Biochemist: The target is a probable nicotinate-nucleotide adenylyltransferase from a Planctomycetota bacterium.

Target sequence: MKIGIFGGTFNPVHLGHLAACEAVHGTRGLDRVLLVPSGSPPHKQAEEGLIPGVERLEMVRIAVEGMDFLAPSAVEVERPGPSYMVDTLEILQERHPGDELLLIVGGDTVGELTTWYSWQRLFELSRIVAVNRPGFSPGFDAAGFPGISEEILRQCATDTVEMEEVDISSTRIRQAVAGGEDISSWVPGGVSEYIRTHGTYSA

Starting minibinder: MSEEERRRERQLLFQAEIAEFKARQKYEFARRKGEPLEELERFFRRILARLRRRFGHLPSYRKVRRRLRRLERRLIREFRRDQR

Folding the sequences together gives this model.
């Protein structure tokens, strides 16, 4: 099977995340996409207002409920310590022997991949699929990725999935909630309800 | 309603939420970048055609279609207002 791996803080998950999953699923013929909320932040708080991973995972479960090709994954939330994607991919490969893993990243993240722990290993464990604006190159070139073969980089460039630009972020959503604003156009209805009934991001 | 039909109904509602989100984003970028209104109208036509092909037989289809048509009309009105 072809399994997309979509990591993120999901604080909260929003319709931009789901649109990206849908675009890659349709364009690359994936059998499934796993949404993987990050576990513990690295050495410092990476995002102000980060709520516990179990709550972020629950919102992902709600957001994808009933969709055959989408599933939440607790693989990072259930582990202690920092969340490194290389470890996540190794665990997921063990759980999905013989399946092909496709690591889904935003096009802006491609230029940051070489800062990730054991980043070269990511290309060994998965195919990397960038989601990018139409007509915009994500930058898979030899100068940016030392030690990665030109054939692999060409494949990643070809695998790039186009999606119309979105102007929404979890930060804007959290700010809107704190300001008492309606977020129903940015998140699935179930996620909006979860945030309301639990007082999430209030204050 | 059968379990298969309920599953298809959930898929329709999910796709409708994604479509509405994408339409609002398309309007926002079209307004900001000065793209022609026709691009937004073409976007809606493609979405509605796809939804009709996949889900046109489902009980909720007409309700979803009406929601998307209302959104389209609202976004067009707002786009024209912002052109002043």
């Amino acid at each position: 099977m072809k399994i997309g791996i979509f990591g993120g803080t999901f604080n909260p998950v929003h319709l931009g995340h789901l649109a990206a999953c849908e675009a890659v699923h349709g364009t690359r013929g994936l059998d499934r996409v796993l949404l993987v909320p990050s576990g513990s932040p690295p050495h410092k708080q990476a995002e102000e207002g980060l709520i516990p991973g179990v709550e972020r995972l629950e919102m992902v479960r709600i957001a994808v409920e009933g969709m055959d090709f989408l599933a939440p994954s607790a693989v990072e939330v259930e582990r202690p310590g920092p969340s490194y994607m290389v470890d996540t991919l190794e665990i997921l490969q063990e759980r999905h022997p013989g399946d092909e893993l496709l690591l889904i990243v935003g096009g802006d993240t491609v230029g940051e991949l070489t800062t990730w722990y054991s980043w070269q290993r990511l290309f060994e464990l998965s195919r990397i699929v960038a989601v990018n604006r139409p007509g915009f190159s994500p930058g898979f070139d030899a100068a940016g990725f030392p030690g990665i073969s030109e054939e692999i980089l060409r494949q990643c460039a070809t695998d790039t999935v186009e999606m119309e630009e979105v102007d929404i972020s979890s930060t804007r959503i959290r700010q809107a909630v704190a300001g008492g604003e309606d977020i129903s156009s940015w998140v699935p209805g179930g996620v909006s309800e979860y945030i309301r009934t639990h007082g999430t991001y209030s204050a | 309603m059968s379990e298969e039909e309920r599953r298809r109904e959930r898929q329709l509602l999910f796709q409708a939420e994604i479509a509405e989100f994408k339409a609002r984003q398309k309007y926002e970028f079209a307004r900001r970048k000065g793209e022609p209104l026709e691009e937004l109208e073409r976007f809606f036509r493609r979405i509605l055609a796809r939804l009709r092909r996949r889900f046109g037989h489902l009980p909720s289809y007409r309700k979803v279609r009406r929601r998307l048509r209302r959104l389209e009309r609202r976004l067009i009105r707002e786009f024209r207002r912002d052109q002043r």

Structural biologist: Every structure and every change in binding here is computed, not measured.

Biochemist: Take E3R. The binder's Glu3, early in its first helix, has no lasting contact with the target. Is the variant predicted to bind more strongly or more weakly than the starting design, our parent?

Structural biologist: Neither, about on par. Arg3 doesn't engage the target either, which probably explains why reversing the charge matters so little. The parent stays.

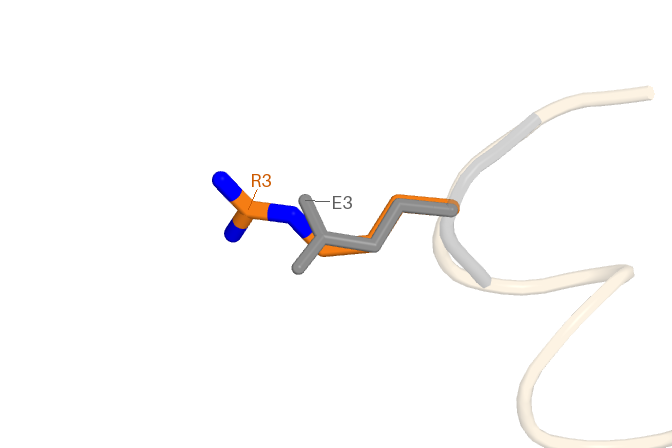
E3R, with the old side chain gray and the new one orange; target residues, blue in these close-ups, are too distant to appear. Dashes in these pictures mark polar contacts in a single prediction; the text counts only contacts that most of the models share.

Biochemist: Arg24, on the same helix, rests against the target's Ser185. Does R24Y weaken predicted binding?

Structural biologist: Yes, so it is dropped. Tyr24 still meets Ser185, but the binder's Gln11 loses the target's Met67. A rigid ring may suit this polar spot less than a flexible, charged chain does.

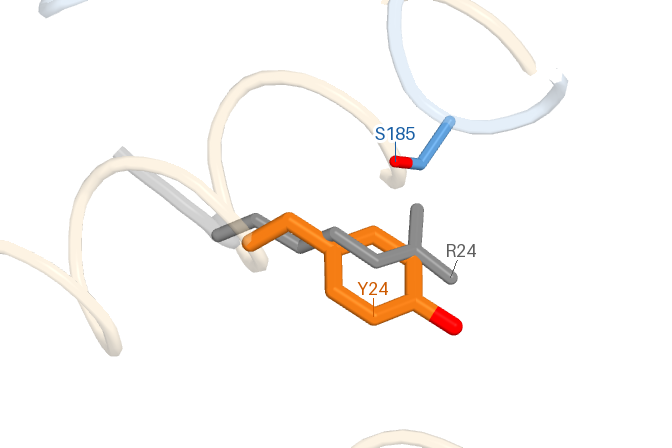
R24Y beside the target's Ser185.

Biochemist: The binder's Arg10 lies against Gly66 in a target loop. Any benefit from R10I?

Structural biologist: No predicted benefit, no harm. Ile10 only grazes the target's Glu65 and Gly66, so arginine's contact seems to be worth little. We stay with the parent.

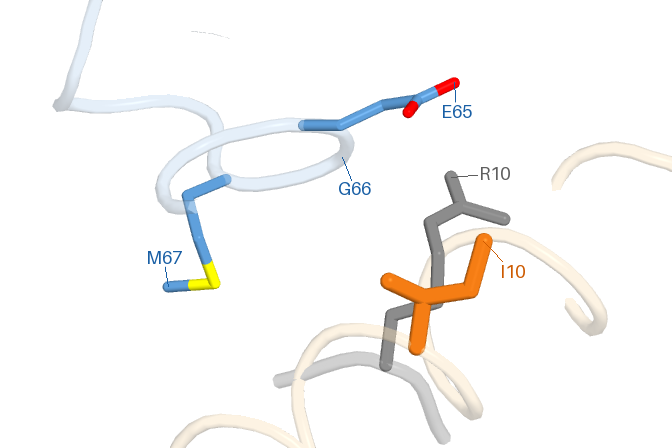
R10I near the target's Glu65, Gly66 and Met67.

Biochemist: The binder's Phe21 nestles among the target's Leu15, Gly16, Val166 and Ile168. Your call on F21M: keep, cut or indifferent?

Structural biologist: Cut; modelled binding worsens. Met21 reaches the other residues but not Gly16, and the binder's Lys22, Gln25 and Phe29 also lose contacts. A broad ring likely fills this hydrophobic patch better than a slender chain.

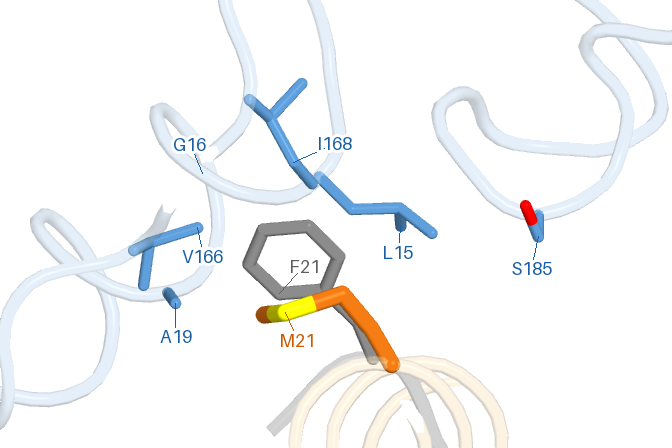
F21M among the target's Leu15, Gly16, Ala19, Val166, Ile168 and Ser185.

Biochemist: Back to Arg10 and its contact with the target's Gly66. With R10L, would the binder hold on more firmly?

Structural biologist: No, about as firmly in the prediction, so the parent stands. Leu10 keeps the Gly66 contact, while the binder's Phe29 loses some packing. Again, the charge at position 10 looks dispensable.

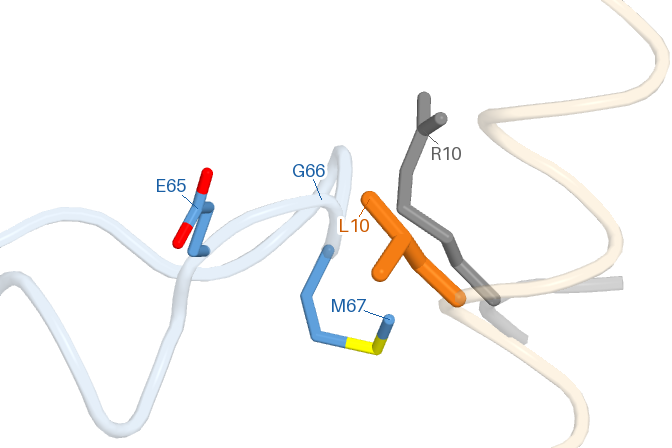
R10L alongside the target's Glu65, Gly66 and Met67.

Biochemist: The binder's Gln25 touches the target's Val166 and hydrogen-bonds to the backbone of Asp167. Does Q25V make the association less stable?

Structural biologist: Yes, it is predicted to be less stable, and we discard it. The complex can't be modelled reliably, so I can't describe new contacts. Valine is shorter and has no amide, so losing that hydrogen bond is a plausible cause.

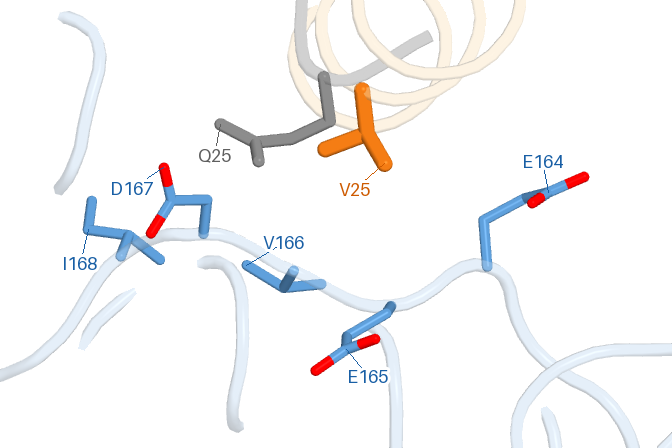
Q25V by the target loop from Glu164 to Ile168.

Biochemist: The binder's Lys33 forms a salt bridge with the target's Glu165. Is K33L stronger or weaker?

Structural biologist: Computed binding is about level, and the parent is unchanged. Leu33 makes no persistent contact, and the binder's Gln11 slips off the target's Met67. The bridge probably adds little, as is common for ion pairs exposed to water.

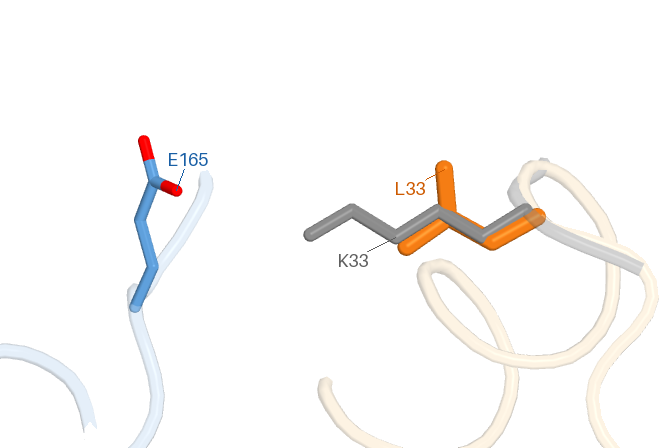
K33L and the target's Glu165.

Biochemist: The binder's Phe29 lies along the target's Glu165, Val166 and Asp167. Might F29H make a weaker binder?

Structural biologist: Not weaker, just equivalent in the model, so it isn't adopted. His29 has no stable contact there, which suggests the phenyl ring gains little from this acidic loop.

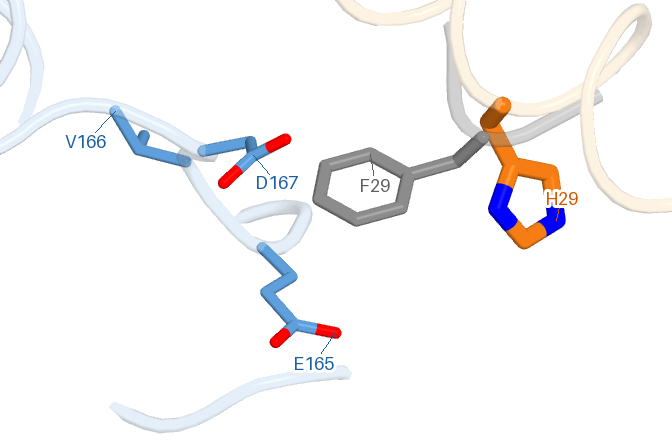
F29H next to the target's Glu165, Val166 and Asp167.

Biochemist: What about R10F, again replacing the arginine that touches the target's Gly66? Any benefit?

Structural biologist: None. It's a predicted liability, and we keep Arg10. Phe10 still touches Gly66, so the contacts don't explain it. Since isoleucine and leucine are tolerated, the ring's bulk or rigidity may be the trouble.

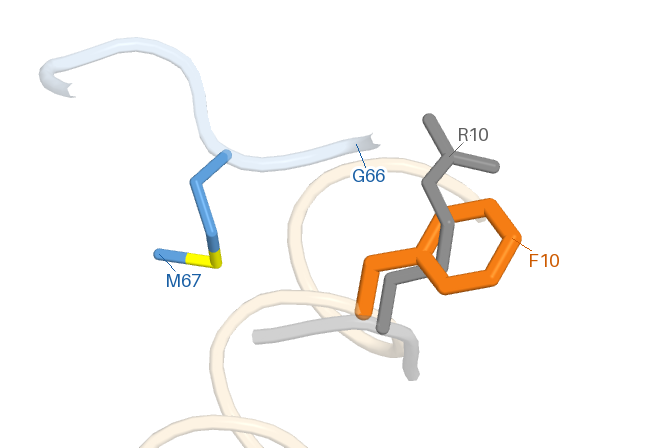
R10F near the target's Gly66 and Met67.

Biochemist: The binder's Arg32 pairs with the target's Asp167. Keep or cut R32D?

Structural biologist: Cut; predicted binding falls. Asp32 finds no partner, and the binder's Gln11 and Phe29 lose some packing. Besides removing the salt bridge, this puts a negative charge near an acidic loop, which likely repels it.

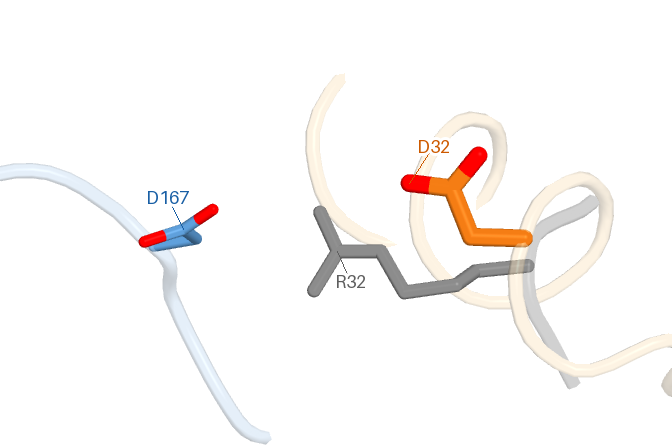
R32D and the target's Asp167.

Biochemist: The binder's Lys22 makes a salt bridge with the target's Glu22. Would K22L give a firmer hold?

Structural biologist: Yes, a firmer one is predicted, and this design becomes the parent. Leu22 sits against Ala19 in a target helix. The binder's Gln15 now meets the target's Glu22, its Glu17 meets Leu15, and its Phe21 reaches Trp186, although Gln11 largely loses Met67. Extending the hydrophobic contact apparently outweighs the ion pair, perhaps by seating the helix more closely.

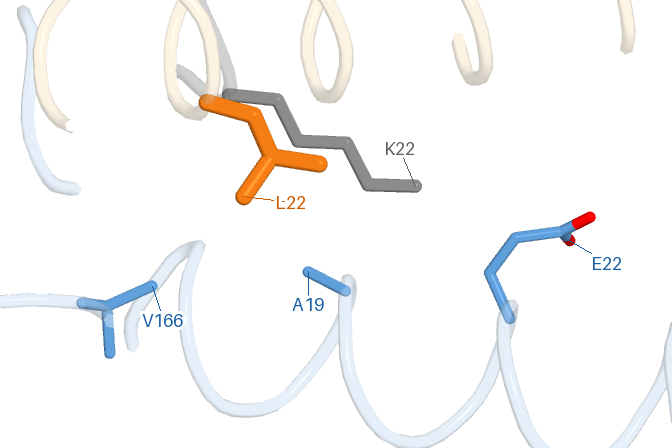
K22L with the target's Ala19, Glu22 and Val166.

Biochemist: Arg50, on the binder's second helix, has no sustained target contact. Does R50K destabilize the complex?

Structural biologist: No, modelled stability is about the same. Lys50 forms a salt bridge with the target's Glu22, and the binder's Gln11 regains Met67, but a new contact evidently needn't bring a net gain. The K22L design remains the parent.

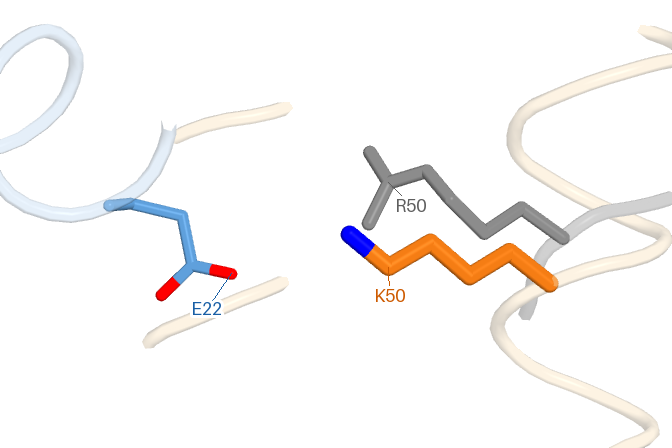
R50K and the target's Glu22.

Biochemist: Now F29R, replacing the ring that lies along the target's Glu165, Val166 and Asp167. Stronger or weaker?

Structural biologist: Stronger, by prediction, so it joins K22L in the parent. Arg29 forms salt bridges with the target's Glu164 and Asp167, leans on Glu165 and hydrogen-bonds to its backbone. The binder's Gln25 trades its Val166 contact for a hydrogen bond to Ile168's backbone. A long, positive side chain seems to complement this loop as neither phenylalanine nor histidine does.

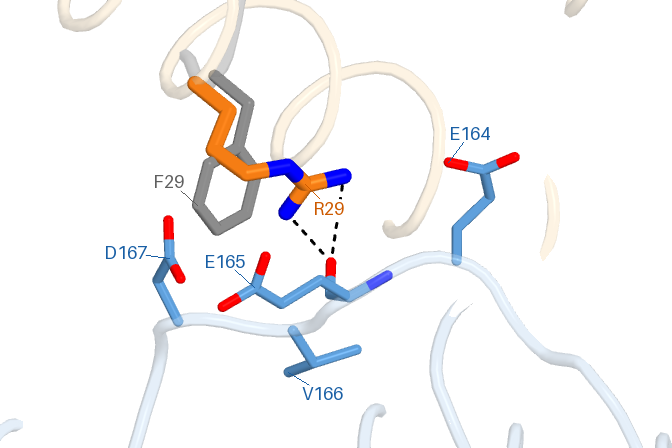
F29R against the target's Glu164, Glu165, Val166 and Asp167.

Biochemist: In this parent, Gln11 only brushes the target's Met67. Does Q11R weaken binding?

Structural biologist: In fact it strengthens predicted binding, and we carry it forward too. Arg11 forms a salt bridge with the target's Glu22, hydrogen-bonds to His25 and rests on Phe69, while the binder's Gln25 settles against Ile168. Arginine's reach and charge probably put an underused position to work.

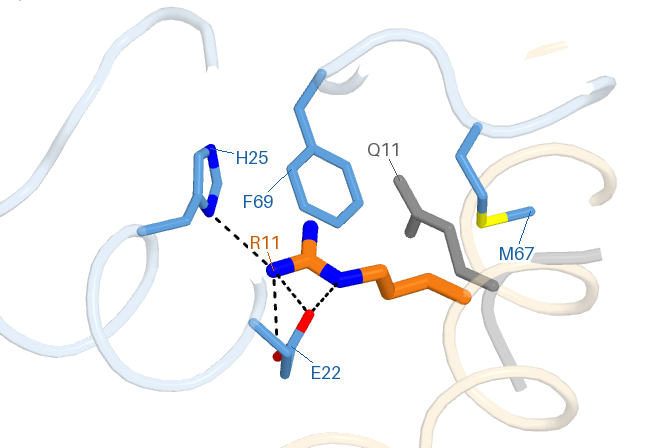
Q11R among the target's Glu22, His25, Met67 and Phe69.

Biochemist: The binder's Ile18 contacts the target's Leu18, Ala19 and Glu22. Any benefit from I18M?

Structural biologist: None; modelled binding suffers, so Ile18 stays. Met18 touches the same residues, but the binder's Glu17 loses the target's Leu15, Phe21 loses Trp186, and Gln25 loses its hydrogen bond to Ile168. The compact, branched isoleucine may position the helix better.

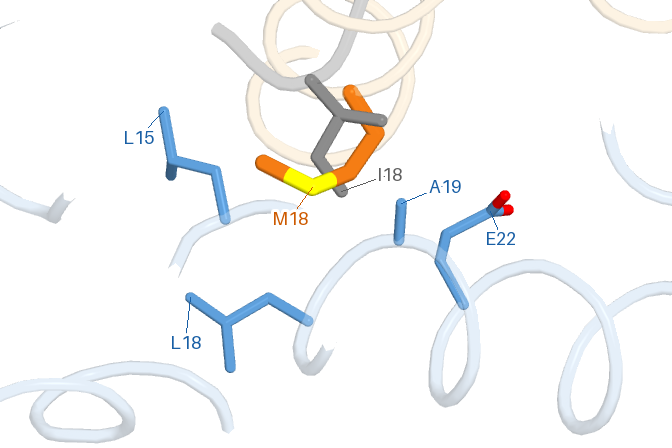
I18M facing the target's Leu15, Leu18, Ala19 and Glu22.

Biochemist: Which design is best overall?

Structural biologist: The one combining K22L, F29R and Q11R. It is predicted to bind far better than the start, and its interface is modelled with confidence.

Final sequence: MSEEERRRERRLLFQAEIAEFLARQKYERARRKGEPLEELERFFRRILARLRRRFGHLPSYRKVRRRLRRLERRLIREFRRDQR

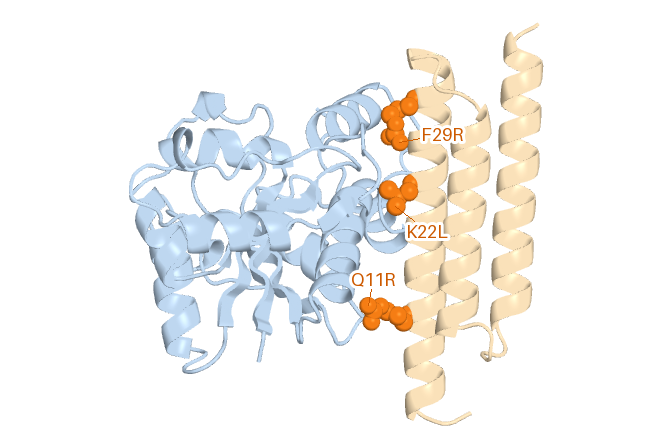
The final complex, with the target pale blue, the binder pale orange and the side chains that differ from the start as orange spheres.

Biochemist: So what does this target want from a binder?

Structural biologist: The predictions favor a hydrophobic face on the binder's first helix: Phe14, Ile18, Phe21 and Leu22, covering the target's Leu15, Leu18, Ala19 and neighboring nonpolar residues. Position 21 prefers its ring and position 18 its branched chain over methionine, while 22 prefers leucine to lysine. Phe14's role is inferred from contacts alone.

Around that face, they favor long polar side chains: Arg11 for the target's Glu22 and His25, Gln25 for the backbone of Asp167 and Ile168, and Arg29 for the acidic loop around Glu164. The substitutions at binder positions 3, 33 and 50 make little predicted difference, so salt bridges are not all equally useful. The models argue against phenylalanine at 10, tyrosine at 24, valine at 25, and aspartate at 32, where it would face the target's own negative charge.